# Designing a minibinder against an Enterobacter transposase domain

An aspartate on a β strand brings negative charge to a site otherwise rich in tyrosines and other hydrophobic side chains. It belongs to our target, the transposase IS204/IS1001/IS1096/IS1165 DDE domain-containing protein from Enterobacter, possibly represented here by a single domain. Every structure and outcome below is computed, and none is measured.

Target sequence: MQYKIMSDEFIILDVEKINGYLCAIESLNGADYPKVDYSFTHLKNTGSLLKSIEGHIAATYPNTVLDYWHIKIENINKSQFRESIKTWFFRFGRAEVLRDQLKPLQDGFLALLNQLVYTPQIYRINMIPPVWYATCWESILLDSIMVYLCLNLTLMNDLYCAILRFYI

Starting binder, 70 residues: SRQRRKEVERRARYIINLMAEAERQERRLKAGDLSPEERAEIEAWLAHSEAEIEAEFEQFEEEVAELRRE

Backbone model:
């Protein structure tokens, strides 16, 4: 229960700040192209890394059967993490035009992460859900003294926008 | 409400992807070149996915109703 030593309100505030940077970056990247969806989430620690990931899936998709999900956890280093961030933030066709705006946002995001997590263990979460999440997706978990923080990066499929228009 | 709208979008994406995967598996059944074991596995998964799609769609509708009440 190490996250109880750290105030939940303190974590919530920092997570909100990080999501603010992510929202700014996705607004620049997704204006005229398939939308991206970046989010940063504090996962409840329910005993172990794997159990905490499973708990998050069950909370997110309460009607799923966990046995159909295949979860693999890969330890990655800081260089691999930074390369993933660079790829996701600068991958889409407007990056060269928007570099002066994207670079400071990336730097601010990374600075906030570094303040929130001290020397984390970094994991790429490779999931094979019963369904494809998106065209491309990546989940990266930061473990700092049993505080689990998950960065979710997705490139969204245009088809679901039609369903949203029908219902919203 | 931005966060709630994004969560509703994520559920819609999940539902669309469940439906697309179910369609792929139905095509495999129609192709007819499966072993009895493979057929049974696909049919079991399809039954589960139909129930999950229905339940997820009900959740989606509730979330949309909540957004409209704001």
């Amino acid at each position: 229960m190490q996250y109880k030593i750290m105030s939940d309100e303190f974590i919530i505030l920092d997570v909100e700040k990080i999501n603010g940077y992510l929202c700014a970056i996705e607004s620049l990247n997704g204006a005229d192209y398939p939308k991206v969806d970046y989010s940063f989430t504090h996962l409840k620690n329910t005993g172990s890394l794997l159990k905490s990931i499973e708990g998050h899936i069950a909370a997110t998709y309460p009607n799923t059967v966990l046995d159909y999900w295949h979860i693999k956890i890969e330890n990655i280093n800081k260089s691999q993490f930074r390369e993933s961030i660079k790829t996701w933030f600068f991958r889409f066709g407007r990056a060269e035009v928007l570099r002066d705006q994207l670079k400071p946002l990336q730097d601010g995001f990374l600075a906030l992460l570094n303040q929130l997590v001290y020397t984390p263990q970094i994991y790429r979460i490779n999931m094979i859900p019963p369904v494809w999440y998106a065209t491309c997706w990546e989940s990266i978990l930061l473990d700092s003294i049993m505080v689990y923080l998950c960065l979710n990066l997705t490139l969204m499929n245009d088809l679901y926008c039609a369903i949203l228009r029908f219902y919203i | 409400s931005r966060q709630r709208r994004k969560e509703v979008e994520r559920r819609a994406r999940y539902i669309i992807n469940l439906m697309a995967e179910a369609e792929r598996q139905e095509r495999r059944l129609k192709a007819g070149d499966l072993s009895p074991e493979e057929r049974a596995e696909i049919e079991a998964w399809l039954a589960h996915s139909e129930a999950e799609i229905e339940a997820e769609f009900e959740q989606f509708e509730e979330e949309v109703a909540e957004l409209r009440r704001e």

The binder presents two helices. The first meets the aspartate, target Asp37, and runs past target Tyr160 and Val131. The second lies along the target's Asn63 loop and Tyr68. Each mutant is made from the best binder so far, called the parent, and compared with it.

## Mutant 1

Problem: What happens on changing arginine 10 to tryptophan and phenylalanine 60 to valine?

Solution: The mutant is predicted to bind much more weakly, with no reliable placement on the target. In the parent, Arg10 forms a salt bridge with target Asp37 and Phe60 rests on target Tyr167. Tryptophan has no charge and valine has less reach, so either could be responsible.

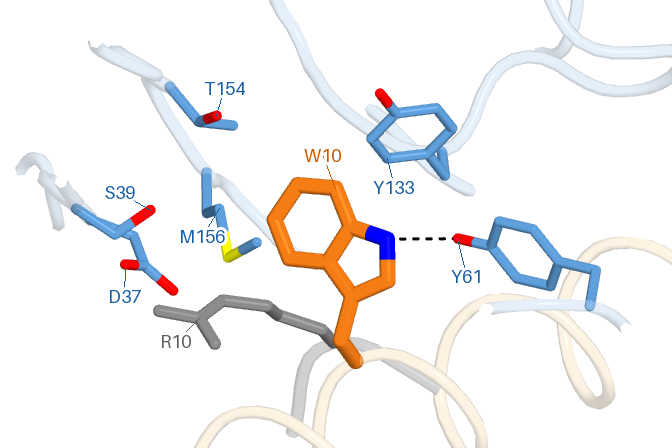
Arginine 10 to tryptophan near target Asp37 and Tyr61, with the old side chain gray, the new one orange and target residues blue. Dashes in these pictures mark polar contacts in a single prediction; the text follows the consensus of the predictions, so the two can differ.

## Mutant 2

Problem: How does arginine 13 to serine, in the first helix, fare alone?

Solution: Predicted binding is weaker, and the pose becomes uncertain. Arg13 pairs with target Asp37 while lying against target Met156 and Tyr160. Serine probably fails to supply both the charge and the long hydrocarbon stem.

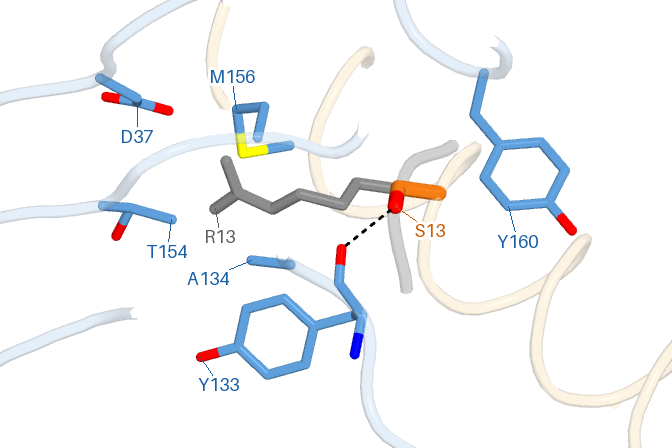
Arginine 13 to serine, with target Asp37, Met156 and Tyr160.

## Mutant 3

Problem: What follows from arginine 5 to tyrosine and lysine 6 to glutamine?

Solution: The pair is expected to bind much more weakly and yields no dependable pose. Arg5 only grazes target Ile168, whereas Lys6 bridges target Glu26 and Asp37 and hydrogen-bonds to the target's Tyr38 backbone. Neutralizing Lys6 is the likelier cause, though it is not isolated.

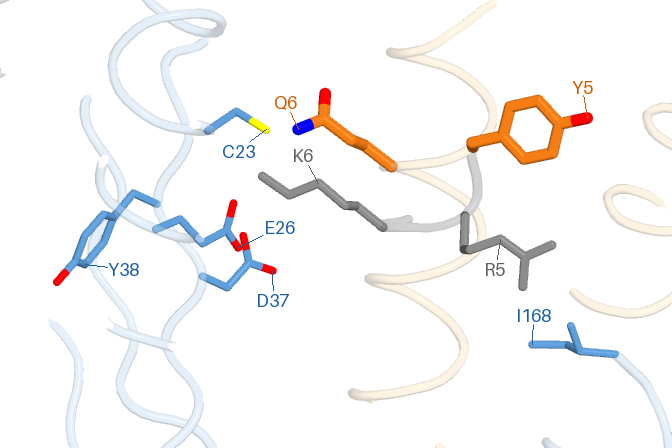
Arginine 5 to tyrosine and lysine 6 to glutamine, with target Glu26, Asp37, Tyr38 and Ile168.

## Mutant 4

Problem: What about arginine 10 to lysine with tyrosine 14 to isoleucine?

Solution: Modelled binding is much weaker, with no trustworthy pose. Lysine keeps the charge that Arg10 offers target Asp37 but lacks its forked tip. Isoleucine removes the ring that Tyr14 sets against target Tyr61 and Val131. Either change may matter.

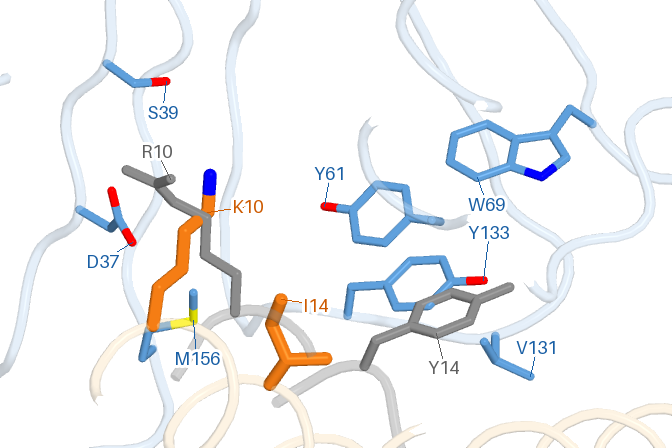
Arginine 10 to lysine and tyrosine 14 to isoleucine, with target Asp37, Tyr61 and Val131.

## Mutant 5

Problem: What does glutamine 59 to leucine do in the second helix?

Solution: This mutant is predicted to bind more tightly and becomes the parent. Gln59 has no lasting contact with the target, but Leu59 settles against target Pro62. A nonpolar side chain plausibly suits proline's hydrocarbon ring better than an amide does.

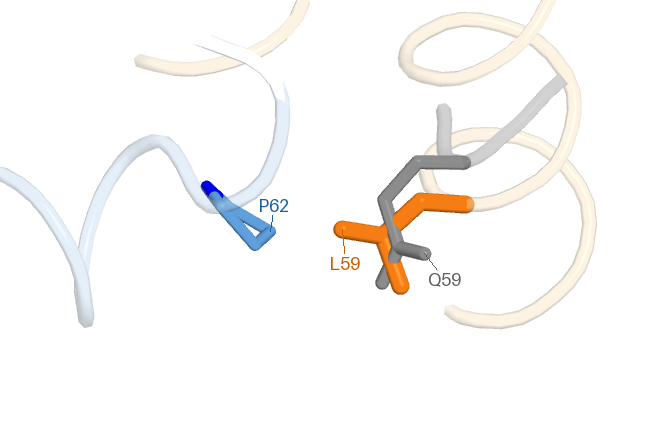
Glutamine 59 to leucine beside target Pro62.

## Mutant 6

Problem: How do isoleucine 15 to leucine and asparagine 17 to glycine fare?

Solution: The mutant is predicted to bind more weakly. Neither residue at position 15 holds a target contact. Asn17 touches target Val131 and Tyr133 and hydrogen-bonds to the backbone of target Trp132 and Tyr133, while glycine only skims this region. Binder His48 and Phe60 also lose packing, although Tyr14 gains some. Glycine may leave too little to fill the space.

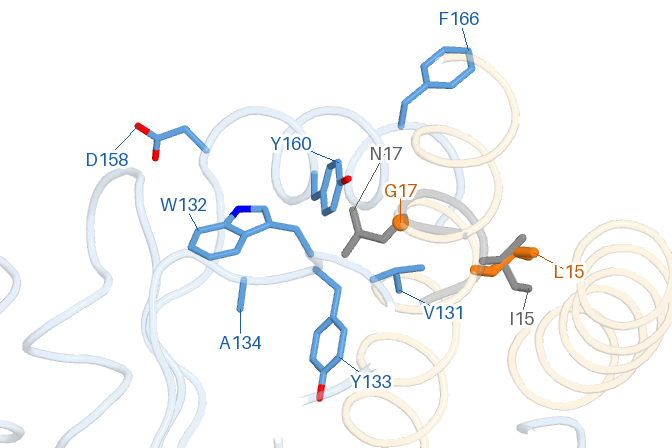
Isoleucine 15 to leucine and asparagine 17 to glycine, with target Val131, Trp132 and Tyr133.

## Mutant 7

Problem: What comes of lysine 6 to tryptophan plus asparagine 17 to valine?

Solution: Predicted binding falls sharply, and no convincing pose emerges. Tryptophan cannot replace Lys6's salt bridges with target Glu26 and Asp37. Branched valine may fit poorly where Asn17 meets the target's Trp132 backbone, but the effects cannot be separated.

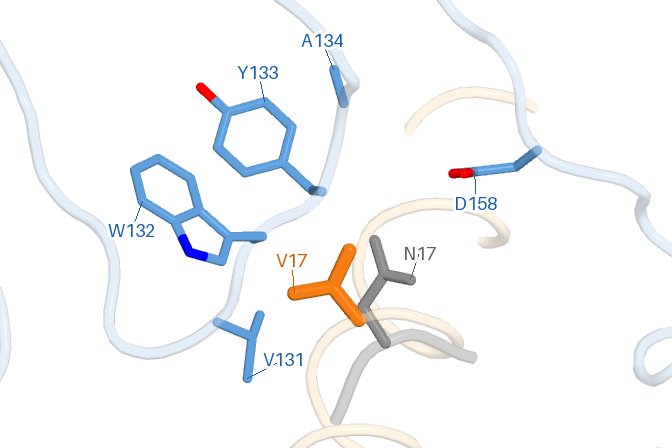
Asparagine 17 to valine, laid onto the earlier design's pose, with target Val131, Trp132 and Tyr133.

## Mutant 8

Problem: What results from alanine 12 to glycine and histidine 48 to aspartate?

Solution: The model predicts tighter binding, and both mutations pass into the new parent. Asp48 keeps histidine's packing on target Val65 and Tyr68 and adds a hydrogen bond to Tyr68, whose hydroxyl is a natural partner for a carboxylate. Gly12 brushes target Leu164, which binder Ile16 now contacts too. Binder Arg68 gains a bond to the target's Tyr167 backbone as Phe60 leaves that residue. Neither mutation can claim sole credit.

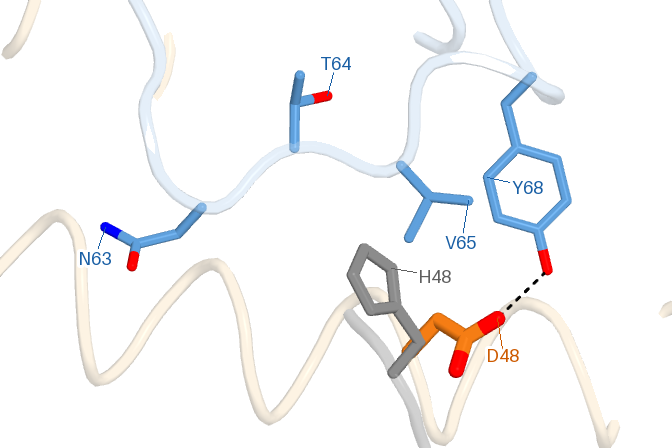
Histidine 48 to aspartate, with target Val65 and Tyr68.

## Mutant 9

Problem: How does the parent respond to arginine 10 to tyrosine and alanine 55 to serine?

Solution: It is expected to bind much more weakly, and its placement becomes unreliable. Tyrosine cannot reproduce Arg10's charge pairing with target Asp37, a plausible cause. Serine also adds polarity where Ala55 rests on target Asn63.

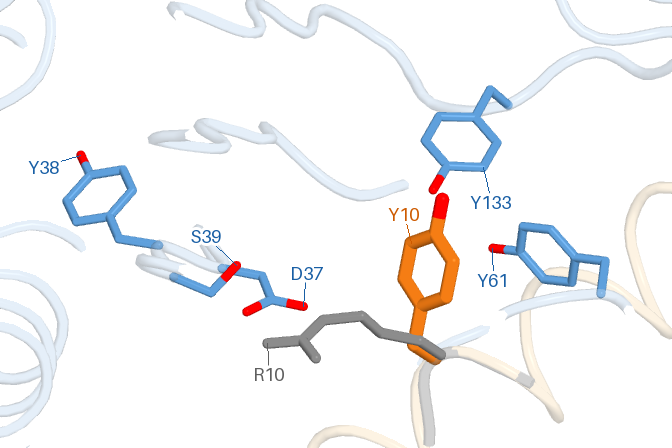
Arginine 10 to tyrosine, laid onto the earlier design's pose, with target Asp37 and Tyr61.

## Mutant 10

Problem: What if we change glutamate 21 to aspartate and glutamate 52 to aspartate?

Solution: The mutant is predicted to bind much more weakly. Position 21 still touches target Val131. Asp52 stays on target Asn63 but loses glutamate's packing and hydrogen bond with target Thr64, suggesting that it is too short. Binder Glu56 also loses its bond to Asn63, and Tyr14 leaves target Trp69.

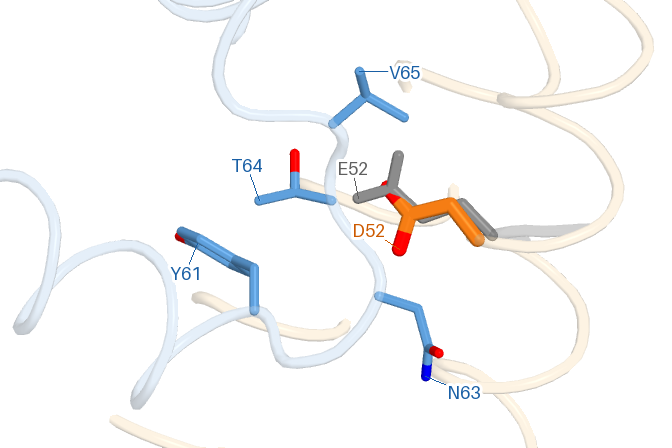
Glutamate 52 to aspartate, with target Asn63 and Thr64.

## Mutant 11

Problem: What is the effect of arginine 13 to tyrosine with glutamate 56 to arginine?

Solution: Computed binding is much weaker, and the pose is unresolved. Tyrosine gives up the charge Arg13 presents to target Asp37. Arginine reverses the charge where Glu56 hydrogen-bonds to target Asn63. Both helices could therefore be losing support.

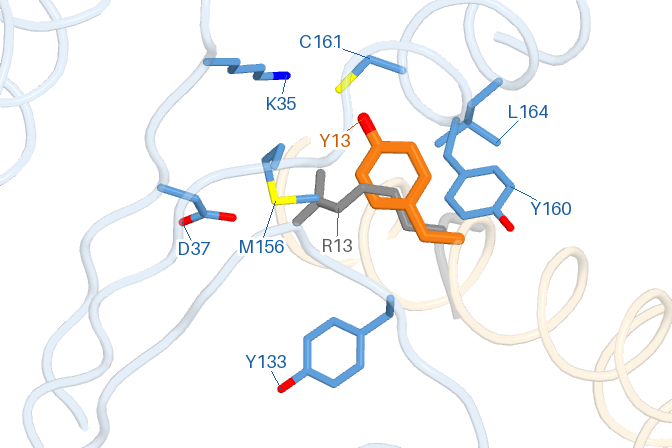
Arginine 13 to tyrosine, with target Asp37, Met156 and Leu164.

## Mutant 12

Problem: How do lysine 6 to arginine and glutamate 52 to aspartate compare with the parent?

Solution: Although every charge is preserved, the pair is predicted to bind much more weakly. Arg6 keeps the salt bridge with target Glu26 but loses target Asp37 and the Tyr38 backbone. Asp52 again misses target Thr64. Shape and reach appear to matter alongside charge, though either mutation could dominate.

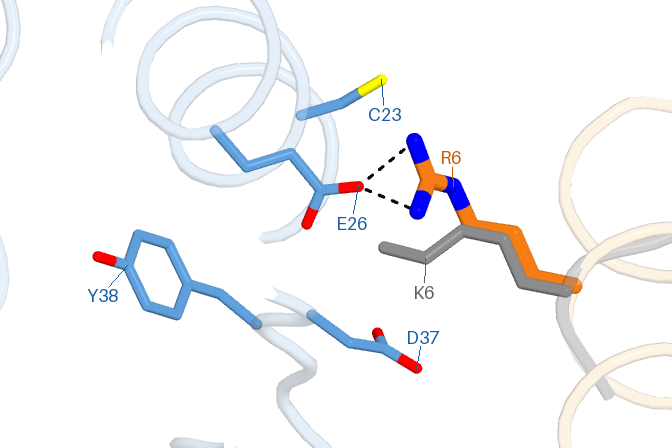
Lysine 6 to arginine, with target Glu26, Asp37 and Tyr38.

## Mutant 13

Problem: What happens with asparagine 17 to alanine and alanine 44 to lysine?

Solution: This mutant is predicted to bind more tightly and takes over as parent. Ala17 gives up the hydrogen bond to the target's Trp132 backbone, keeps target Val131 and Tyr160, and adds target Tyr133, which binder Tyr14 now reaches too. Position 44 only grazes target Tyr68 before and after. A helix-favoring methyl group may suit position 17, filling more than glycine and crowding less than valine, but Lys44 could also contribute.

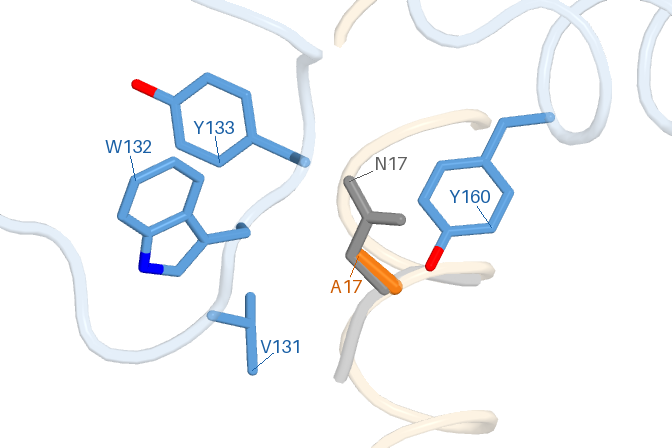
Asparagine 17 to alanine, with target Val131, Trp132, Tyr133 and Tyr160.

## Mutant 14

Problem: What do tryptophan 45 to phenylalanine and glutamate 56 to aspartate change?

Solution: Predicted binding is about the same, so the parent stays. Phe45 keeps target Tyr68 but loses target Val131. Asp56 still hydrogen-bonds to target Asn63, though no longer to its backbone. Binder Glu52 also loses its bond to target Thr64, so that bond alone is unlikely to explain the earlier Asp52 results.

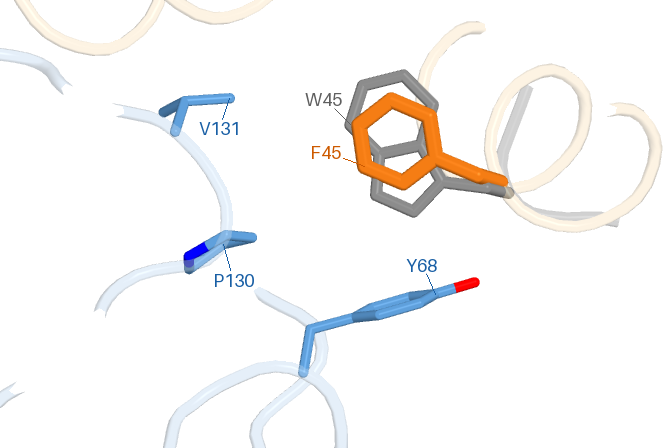
Tryptophan 45 to phenylalanine, with target Tyr68 and Val131.

## Mutant 15

Problem: What follows from tyrosine 14 to arginine and alanine 20 to glycine?

Solution: The mutant is expected to bind much more weakly. Arg14 retains target Tyr61, Thr64 and Tyr133, even adding a hydrogen bond to Tyr133, but loses target Trp69 and Val131. A flat ring probably fills this hydrophobic pocket better. Gly20 loses a faint touch on target Tyr160 and may also loosen the helix.

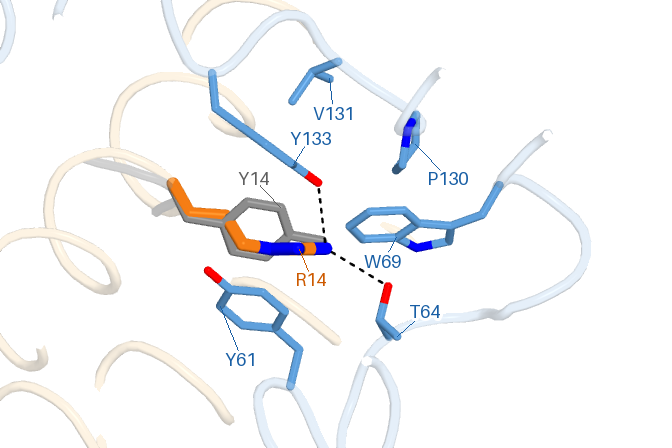
Tyrosine 14 to arginine, with target Tyr61, Thr64, Trp69, Val131 and Tyr133.

## Mutant 16

Problem: How do arginine 11 to serine and alanine 55 to leucine perform?

Solution: Modelled binding drops steeply. Ser11 loses arginine's hydrogen bond to the target's Thr60 backbone, probably for lack of reach. Leu55 touches target Asn63 just as alanine does, so the contacts do not show whether its bulk does harm.

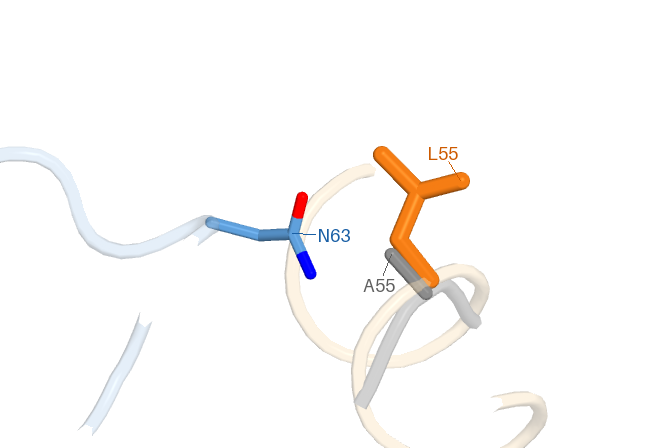
Alanine 55 to leucine beside target Asn63.

## Mutant 17

Problem: What results from arginine 13 to phenylalanine and tyrosine 14 to isoleucine?

Solution: The pair is predicted to bind much more weakly. Phe13 extends its packing to target Cys161 and Leu164 but gives up the salt bridge with target Asp37. Ile14 keeps target Tyr61 and Tyr133 while losing target Thr64, Trp69 and Val131. The added hydrophobic contact apparently cannot offset these losses.

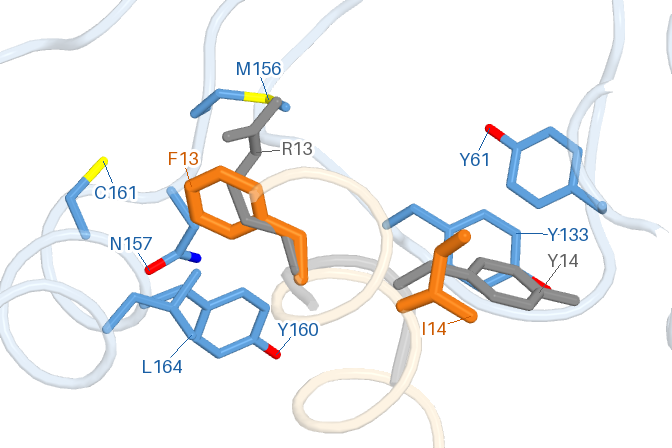
Arginine 13 to phenylalanine and tyrosine 14 to isoleucine, with target Tyr61, Tyr133, Cys161 and Leu164.

## Mutant 18

Problem: What about arginine 10 to leucine together with arginine 13 to tyrosine?

Solution: Much weaker binding is predicted, with no credible pose. Both arginines form salt bridges with target Asp37 in the parent. Their uncharged replacements probably leave that carboxylate poorly compensated.

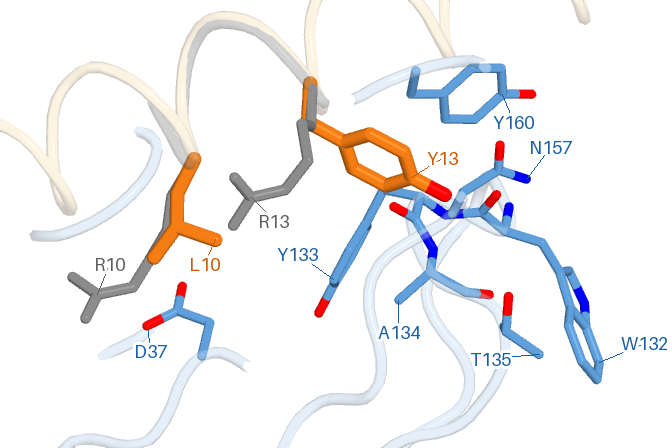
Arginine 10 to leucine and arginine 13 to tyrosine, laid onto the earlier design's pose, with target Asp37 and Tyr160.

## Mutant 19

Problem: What is the outcome of leucine 18 to lysine and leucine 59 to glutamine?

Solution: The mutant is predicted to bind more weakly. Lys18 still touches target Val131 but brings charge to a nonpolar spot. Position 59 only skims target Pro62 with either side chain, although the reversal undoes the favorable change of mutant 5. Binder Arg11 and Glu52 also lose hydrogen bonds to target Thr60 and Thr64, respectively.

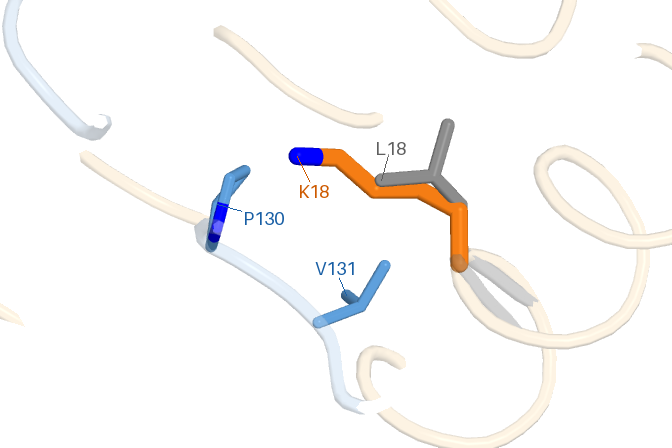
Leucine 18 to lysine, with target Pro130 and Val131.

## The resulting design

Mutant 13 is the best overall. It carries alanine 12 to glycine, asparagine 17 to alanine, alanine 44 to lysine, histidine 48 to aspartate and glutamine 59 to leucine. It is predicted to bind much more tightly than the starting binder, with a confidently modelled interface.

Final sequence: SRQRRKEVERRGRYIIALMAEAERQERRLKAGDLSPEERAEIEKWLADSEAEIEAEFELFEEEVAELRRE

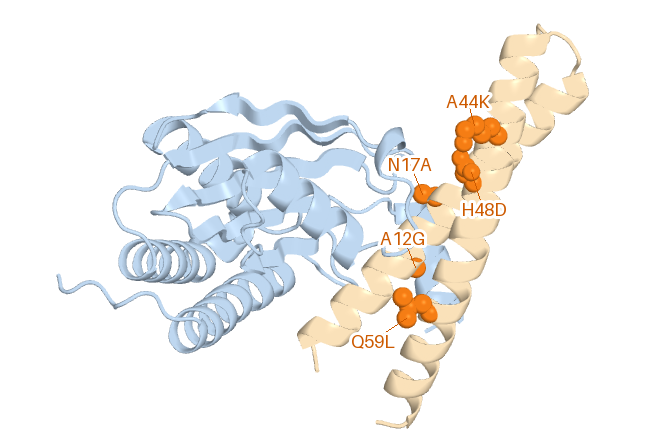
The final complex, with the target pale blue, the binder pale orange and side chains that differ from the start as orange spheres.

## What this target wants

The predictions favor positive charge around target Asp37, supplied by binder Lys6, Arg10 and Arg13, with Lys6 also reaching target Glu26. Binder Arg11 adds a long reach to the target's Thr60 backbone. The hydrophobic patch around target Val131, Tyr133 and Tyr160 favors tyrosine at binder position 14, small alanine at 17, and nonpolar Ile16 and Leu18.

On the second helix, the predictions favor a hydrogen-bond acceptor at 48 for target Tyr68, full-length glutamate at 52 for target Thr64, and leucine at 59 near target Pro62. Smaller aromatic and acidic side chains appear tolerated at 45 and 56, respectively.

The predictions argue against neutralizing the residues around target Asp37, removing the ring at binder position 14, or assuming that equal charge means equal fit. Because most mutations come in pairs, only the preferences for Arg13 over serine and Leu59 over glutamine rest on isolated changes.